# Reshaping a minibinder for an HMA domain

A histidine sits in a loop of the target, just ahead of a Cys-x-x-Cys motif. The target is an HMA domain-containing protein from Paracholeplasma, possibly one domain of it, and the binder has 86 residues. All structures and outcomes here are computed, and none is measured.

Target sequence: MFLSIYRIKGIHCGSCISRIEKKALSLGAYKASFDIKEMILKVYYEEVIDNQLFVEEVKSMNYQIDFLASYDEDEIT

Starting binder: GFVPAEEAPDWISLFQPIDGLDVMAFFEKDSKGFTAEVLLQDKNGNSRSMKFPYIGKNLDDFSDAELARIARRDYDRFMAYLRANQ

Here is the predicted structure of the unmutated complex.
Amino acid sequence: MFLSIYRIKGIHCGSCISRIEKKALSLGAYKASFDIKEMILKVYYEEVIDNQLFVEEVKSMNYQIDFLASYDEDEIT
Amino acid sequence: GFVPAEEAPDWISLFQPIDGLDVMAFFEKDSKGFTAEVLLQDKNGNSRSMKFPYIGKNLDDFSDAELARIARRDYDRFMAYLRANQ
């Protein structure tokens, strides 16, 4: 079980957030959630996803996205 | 924080914490004026939103202070809706 953390800027609607979350799910994540205070996306997955592809897909939606970190979240809960 | 777009501001966002919730207001131009979308997020990351249309209004005519007042009023309307439906 893994967790990837991204910072996203340029979000301008709630459906935009949903679209980004759904894109992460389509790439193999089992959960994605967005923290609007910090503008951070948390992506949860069992098998490694292509972070570079995800970043490029989000950029194609006209957002700024930075990959921050990835963890083995089984040890975090 | 208020973060204006520099060259073609078709949208504006405003974040503020209200009543223990994180609240984001998105103001985006559309074909009839603009729409304010109020997004609420609790500390567990659960979020809900409601849209408020402003027909015949030009977003460019509103100051930061006016947009903050609209955001707070629409937040109050959204909270009233949620209380009535919970």
């Amino acid at each position: 079980m893994f967790l990837s953390i991204y910072r996203i800027k340029g979000i301008h609607c709630g459906s935009c957030i949903s679209r980004i979350e759904k894109k992460a799910l389509s790439l193999g994540a089992y959960k994605a959630s967005f923290d609007i205070k910090e503008m951070i996306l948390k992506v949860y997955y069992e098998e490694v996803i292509d972070n570079q592809l995800f970043v490029e897909e989000v950029k194609s939606m006209n957002y700024q996205i930075d990959f921050l970190a990835s963890y083995d979240e089984d040890e975090i809960t | 924080g208020f973060v204006p777009a520099e060259e073609a501001p078709d949208w504006i966002s405003l974040f503020q914490p209200i009543d223990g919730l994180d609240v984001m207001a998105f103001f985006e131009k559309d074909s009839k004026g603009f729409t304010a979308e109020v997004l609420l997020q609790d500390k567990n990351g659960n979020s809900r939103s409601m849209k408020f249309p402003y027909i015949g209004k030009n977003l460019d005519d509103f100051s930061d202070a006016e947009l903050a007042r609209i955001a707070r009023r629409d937040y109050d309307r959204f909270m009233a809706y949620l209380r009535a439906n919970q």

That histidine is the target's His12. At the start, the binder's Trp11, Phe26 and Glu28 gather around it, while Glu37 hydrogen-bonds to the backbone of nearby Gly14. A second target loop presents Ile36 and Lys37 to the binder's Phe15 and Asp22, with Leu39 and Gln41 also touching Ile36.

Every mutation is in the binder. Each design is made from, and compared with, the best so far, called the incumbent.

## 1. What happens with Phe15 to Val and Gln41 to Ser?

Computed binding goes down sharply, and the starting design stays. Phe15, on strand 2, lies against the target's Ile36 and Lys37. Gln41, on strand 4, hydrogen-bonds to the backbone of the target's Phe34 and Ile36. The mutant cannot be placed reliably. Both replacements are shorter and may fail to reach that loop, but their effects cannot be separated.

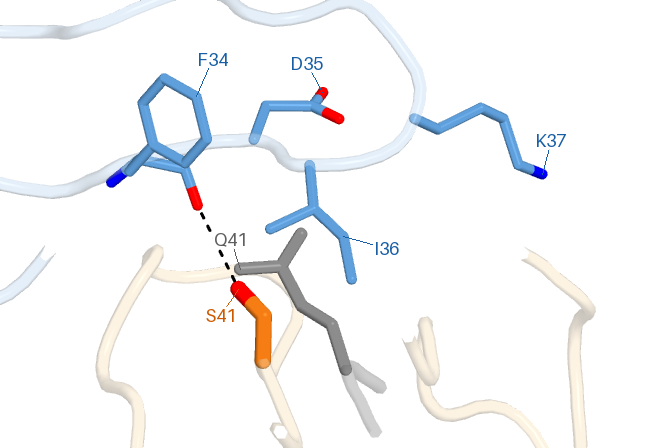
Gln41 to Ser near the target's Phe34 to Lys37, with the old side chain gray, the new one orange and target residues blue. Each close-up shows one of several predicted models, with close polar atoms joined by dashes; a bond that most other predictions lack is treated as absent in the text.

## 2. What does Trp11 to Phe do?

Predicted affinity increases, and this design becomes the incumbent. On strand 2, Trp11 touches only the target's His12, whereas Phe also reaches Gly10 and Ile11. Elsewhere, the binder's Glu6 now meets the target's Lys9 and hydrogen-bonds to the Gly10 backbone, and the binder's Met24 meets Ile36. The smaller ring probably lets the sheet settle more closely against the target.

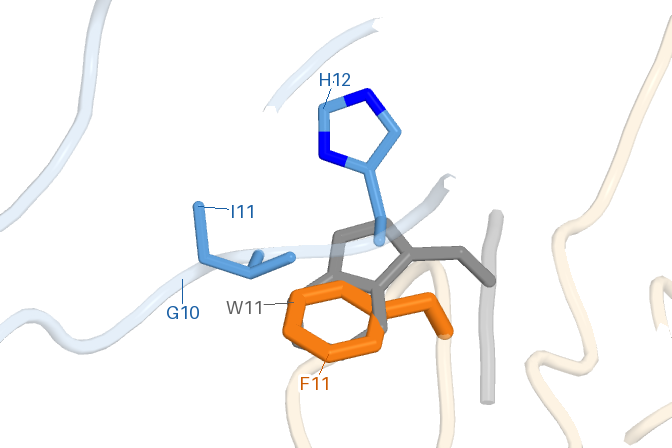
Trp11 to Phe beside the target's Gly10, Ile11 and His12.

## 3. How do Gly1 to Ser and Asp22 to Asn fare?

Computed binding is about the same, so neither is kept. Position 1, at the chain's tip, has no lasting target contact either way. On strand 3, Asn22 removes a negative charge close to the target's Asp35 and keeps touching Ile36, but loses Lys37. Relief of repulsion may be offset by that loss.

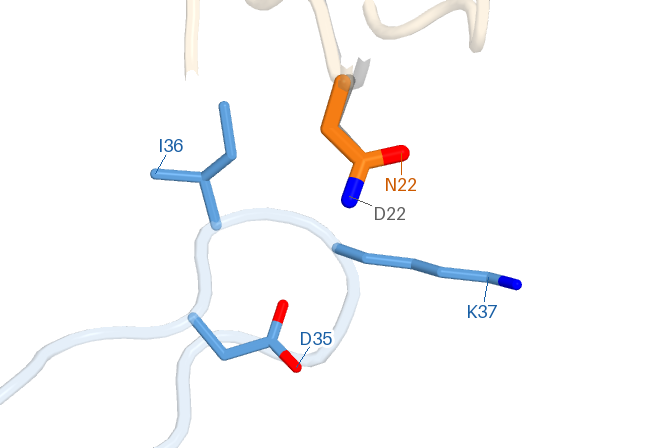
Asp22 to Asn beside the target's Asp35, Ile36 and Lys37.

## 4. What about Phe11 to Ile with Phe26 to Tyr?

The calculation disfavors the pair, and the incumbent stands. Ile11 in the binder keeps the target's His12 but loses its Gly10 and Ile11. Tyr26, on strand 3, keeps His12 and Cys13 but also loses the target's Ile11. The binder's Glu28 lies less closely against His12, though Glu6 picks up the target's Met39. Thinner coverage of the histidine loop is a plausible cause, and either mutation could be responsible.

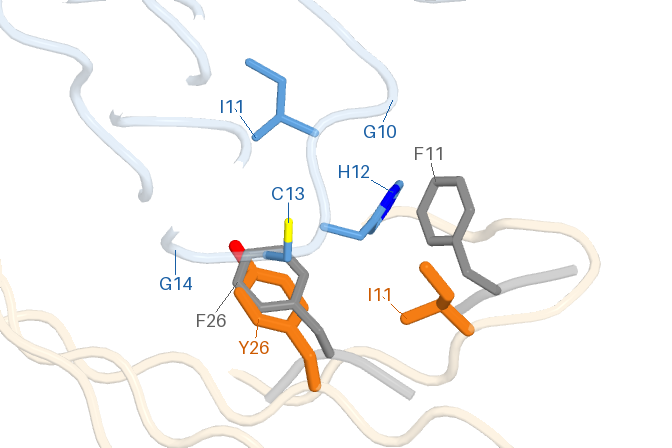
Phe11 to Ile and Phe26 to Tyr along the target's Gly10 to Gly14.

## 5. What follows from Phe15 to Tyr and Asp22 to Asn?

This design is expected to be a weaker binder and is set aside. Tyr15 touches the target's Lys37 just as the incumbent's Phe does, while Asn22 again keeps Ile36 and loses Lys37. Since Asn22 appears in design 3 without a net penalty, the added hydroxyl may be at fault, though the contacts do not show how.

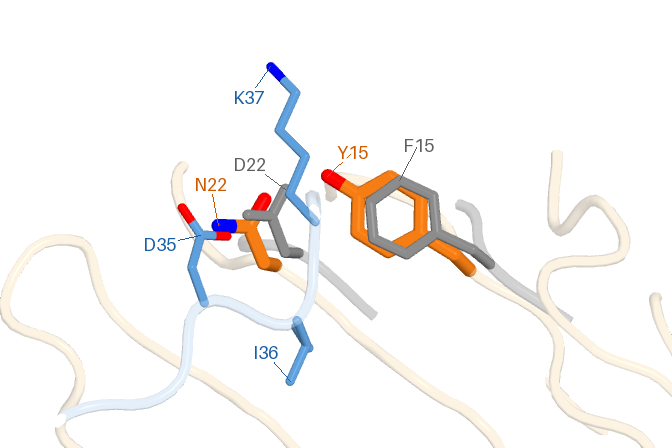
Phe15 to Tyr and Asp22 to Asn near the target's Asp35, Ile36 and Lys37.

## 6. How does Glu6 to Leu compare?

Predicted affinity decreases, so Glu6 stays. From strand 1, the glutamate lies against the target's Lys9 and hydrogen-bonds to the Gly10 backbone. Leu merely touches Gly10, and the binder's Phe11 loses its own Gly10 contact. A nonpolar side chain seems poorly suited to a spot that offers a lysine and a backbone partner.

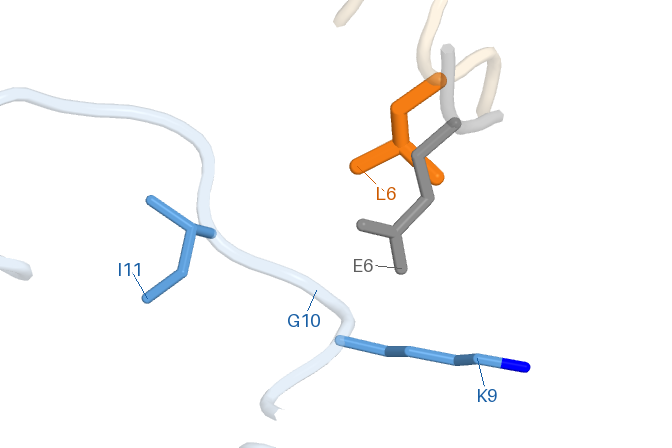
Glu6 to Leu beside the target's Lys9, Gly10 and Ile11.

## 7. What does Glu6 to Trp do?

Computed binding goes down steeply, and the incumbent is unchanged. Like Leu, Trp touches the target's Gly10 but gives up the hydrogen bond and Lys9, and Phe11 again loses Gly10. The contacts do not explain the larger drop, though the bulky ring may be harder to accommodate.

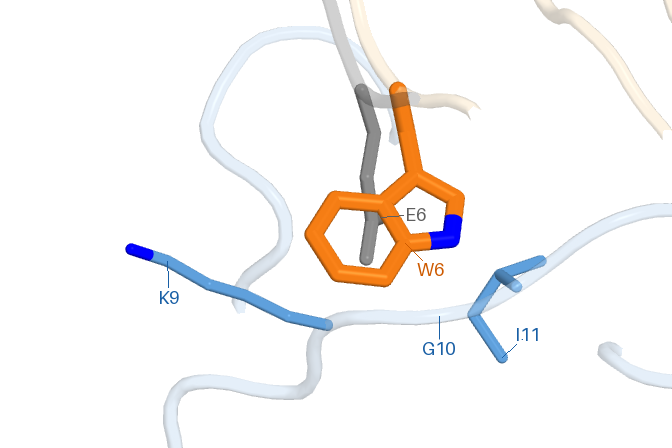
Glu6 to Trp beside the target's Lys9, Gly10 and Ile11.

## 8. What happens with Phe15 to Asn and Glu28 to Arg?

The pair is strongly disfavored by the calculation and is dropped. No dependable complex emerges. Asn15 removes the ring that rests on the target's Lys37, and Arg28, on strand 3, reverses the charge of a side chain that hydrogen-bonds to His12. Either could unsettle the interface.

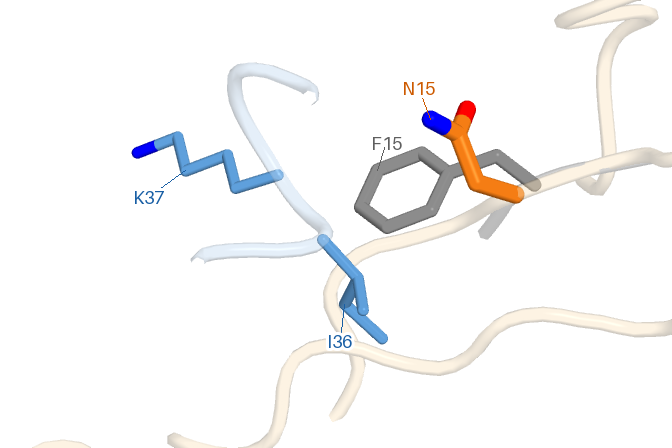
Phe15 to Asn near the target's Ile36 and Lys37.

## 9. How do Ala5 to Arg and Asp22 to Asn fare?

Computed binding goes up, and both mutations pass into the new incumbent. Ala5, on strand 1, has no regular target partner. Arg reaches the backbone of the target's Ile36 and Lys37 with hydrogen bonds and lies against Met39; its long side chain suits donating to backbone carbonyls. Asn22 removes the like charge near Asp35 and this time keeps both Ile36 and Lys37. Design 3 hints that Asn22 is not enough, but Arg5 is never tested without it, so the gain belongs to the pair.

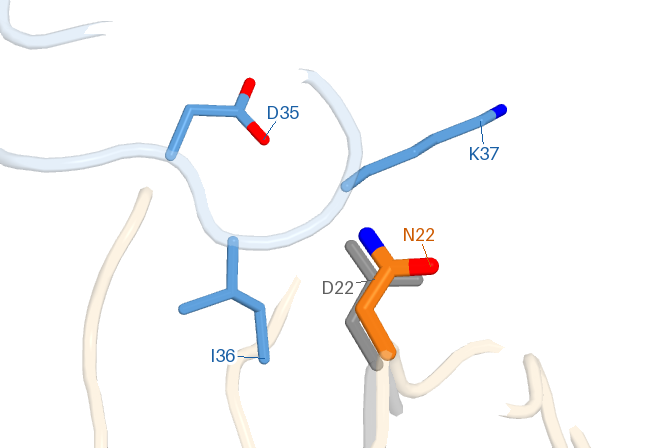
Asp22 to Asn next to the target's Asp35, Ile36 and Lys37.

## 10. What does Arg48 to Lys do?

Predicted affinity decreases greatly, and Arg48 is retained. Neither side chain at this strand 5 position touches the target consistently, so interface contacts offer no explanation. Arg may support the binder's own fold, but that is conjecture.

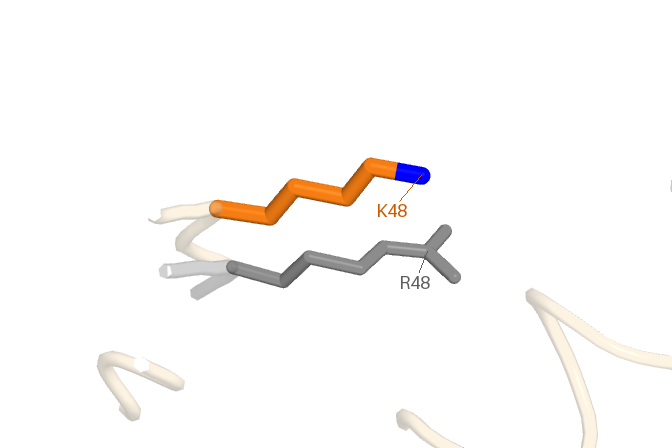
Arg48 to Lys, with no target residue close enough to be drawn.

## 11. What about Asp74 to Asn with Arg77 to Lys?

The calculation sees little difference, and the incumbent remains. Both positions lie on the binder's helix and make no sustained contact with the target before or after, which fits a neutral result.

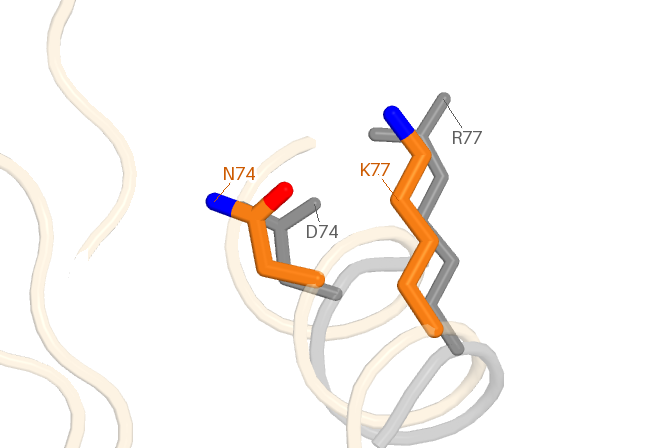
Asp74 to Asn and Arg77 to Lys, with no target residue near enough to be drawn.

## 12. What follows from Glu28 to Met and Glu37 to Phe?

This design is expected to be a much weaker binder and is discarded. Glu28 hydrogen-bonds to the target's His12, and Glu37, on strand 4, to the Gly14 backbone. Nonpolar replacements cannot play the same roles, which may be why the binder's position becomes uncertain. Neither mutation is isolated.

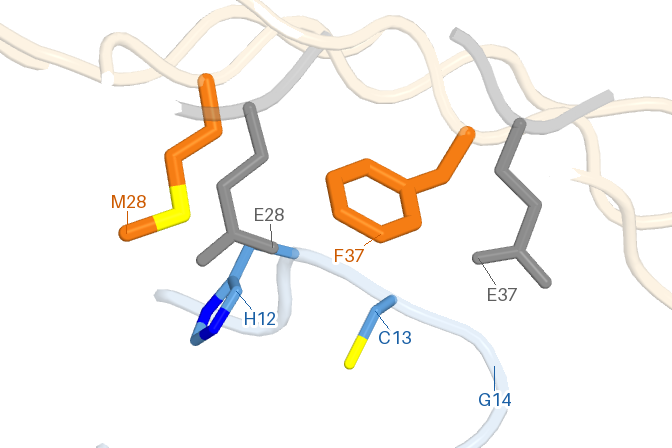
Glu28 to Met and Glu37 to Phe near the target's His12, Cys13 and Gly14.

## 13. How do Glu6 to Asn and Glu37 to Asn compare?

Computed binding goes down a long way, so both glutamates stay. In the incumbent they hydrogen-bond to the target's backbone at Gly10 and Gly14, respectively. The mutant has no trustworthy placement. Asn is polar but shorter and uncharged, suggesting that reach or charge matters at one or both positions.

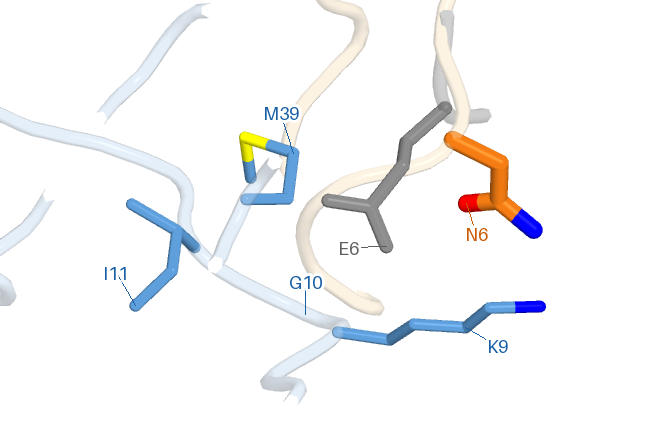
Glu6 to Asn, laid onto the earlier design's pose, near the target's Lys9, Gly10, Ile11 and Met39.

## 14. What happens with Leu39 to Phe and Gln41 to Ile?

The calculation heavily disfavors this design, which is not kept. Both strand 4 residues touch the target's Ile36 beforehand, and afterward the complex is too uncertain to read. Phe adds bulk, while the Ile side chain cannot make Gln41's hydrogen bonds to the Phe34 and Ile36 backbone. Crowding, lost bonds or both may account for the result.

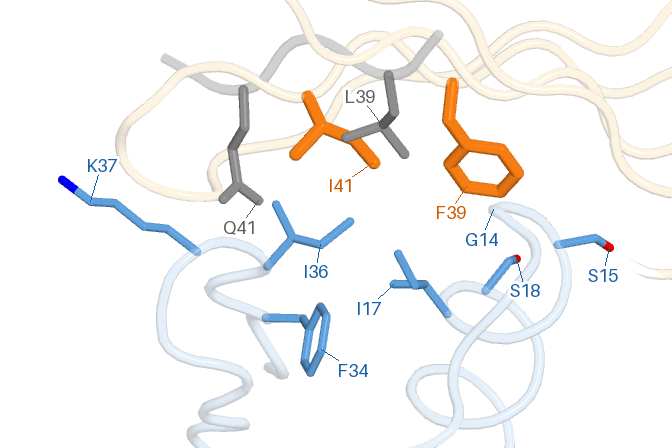
Leu39 to Phe and Gln41 to Ile near the target's Ile17, Phe34, Ile36 and Lys37.

## 15. What do Arg5 to Leu and Asn22 to Gln do?

Predicted affinity decreases sharply, and the incumbent holds. No convincing bound arrangement is found. The Leu side chain cannot donate Arg5's hydrogen bonds to the target's Ile36 and Lys37, and Gln lengthens a side chain already touching those residues. The share of each is unknown.

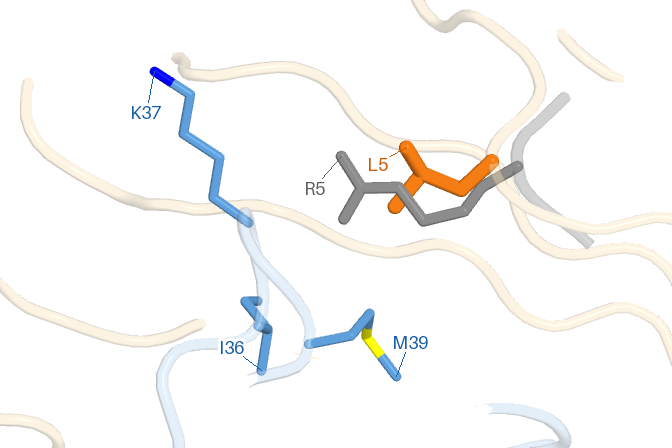
Arg5 to Leu near the target's Ile36, Lys37 and Met39.

## 16. How do Glu7 to Lys and Ser47 to Arg fare?

The calculation favors the pair, and both enter the incumbent. Position 7, on strand 1, stays out of regular contact with the target. On strand 5, Ser47 also has no partner, but Arg lies along the target's Ile17 and forms a salt bridge with Glu21, while the binder's Arg5 loses Met39. Arginine's nonpolar stem and charged tip plausibly suit this helix, although a contribution from Lys7 cannot be excluded.

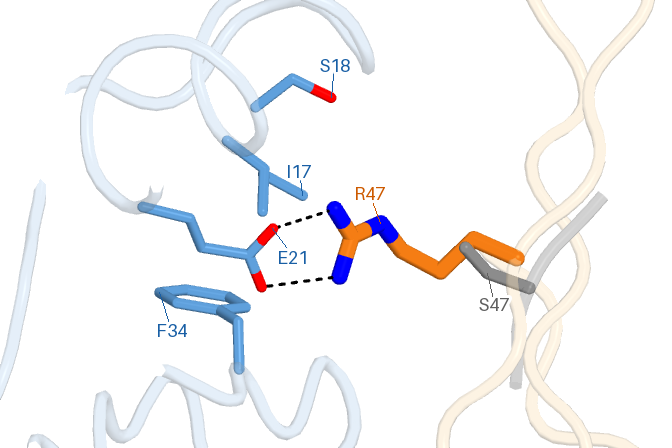
Ser47 to Arg beside the target's Ile17, Ser18, Glu21 and Phe34.

## The best design overall

Design 16 is the best, with a confidently modelled interface and far higher predicted affinity than the start. It carries Ala5 to Arg, Glu7 to Lys, Trp11 to Phe, Asp22 to Asn and Ser47 to Arg.

Final binder: GFVPREKAPDFISLFQPIDGLNVMAFFEKDSKGFTAEVLLQDKNGNRRSMKFPYIGKNLDDFSDAELARIARRDYDRFMAYLRANQ

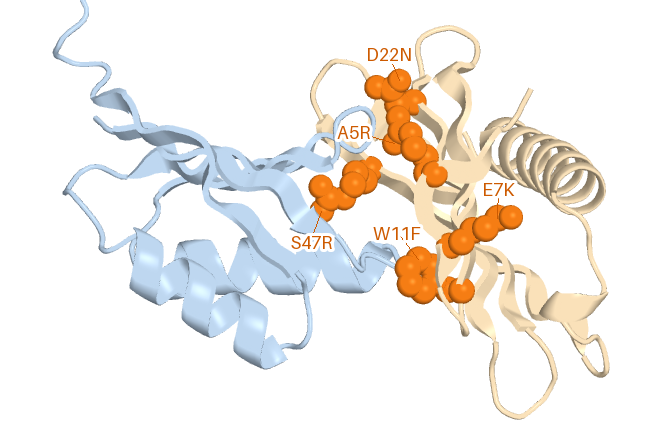
The whole final complex, with the target pale blue, the binder pale orange and side chains that differ from the start as orange spheres.

## What this target wants

Around the target's His12 loop, the predictions favor Phe at binder position 11, with Phe26 alongside, and glutamates at 6, 28 and 37 to hydrogen-bond with Gly10, His12 and Gly14. At the target's Ile36 loop, they favor nonpolar Phe15 and Met24, neutral Asn22, and the long polar side chains of Arg5 and Gln41 reaching the backbone. The helix bearing Ile17 and Glu21 appears to suit a long, positive side chain such as Arg47.

The predictions argue against Leu or Trp at position 6 and against Lys at 48, despite its distance from the target. They also disfavor designs that replace Phe15, or that shorten the hydrogen-bonding side chains or make them nonpolar, though most of that evidence comes from paired mutations.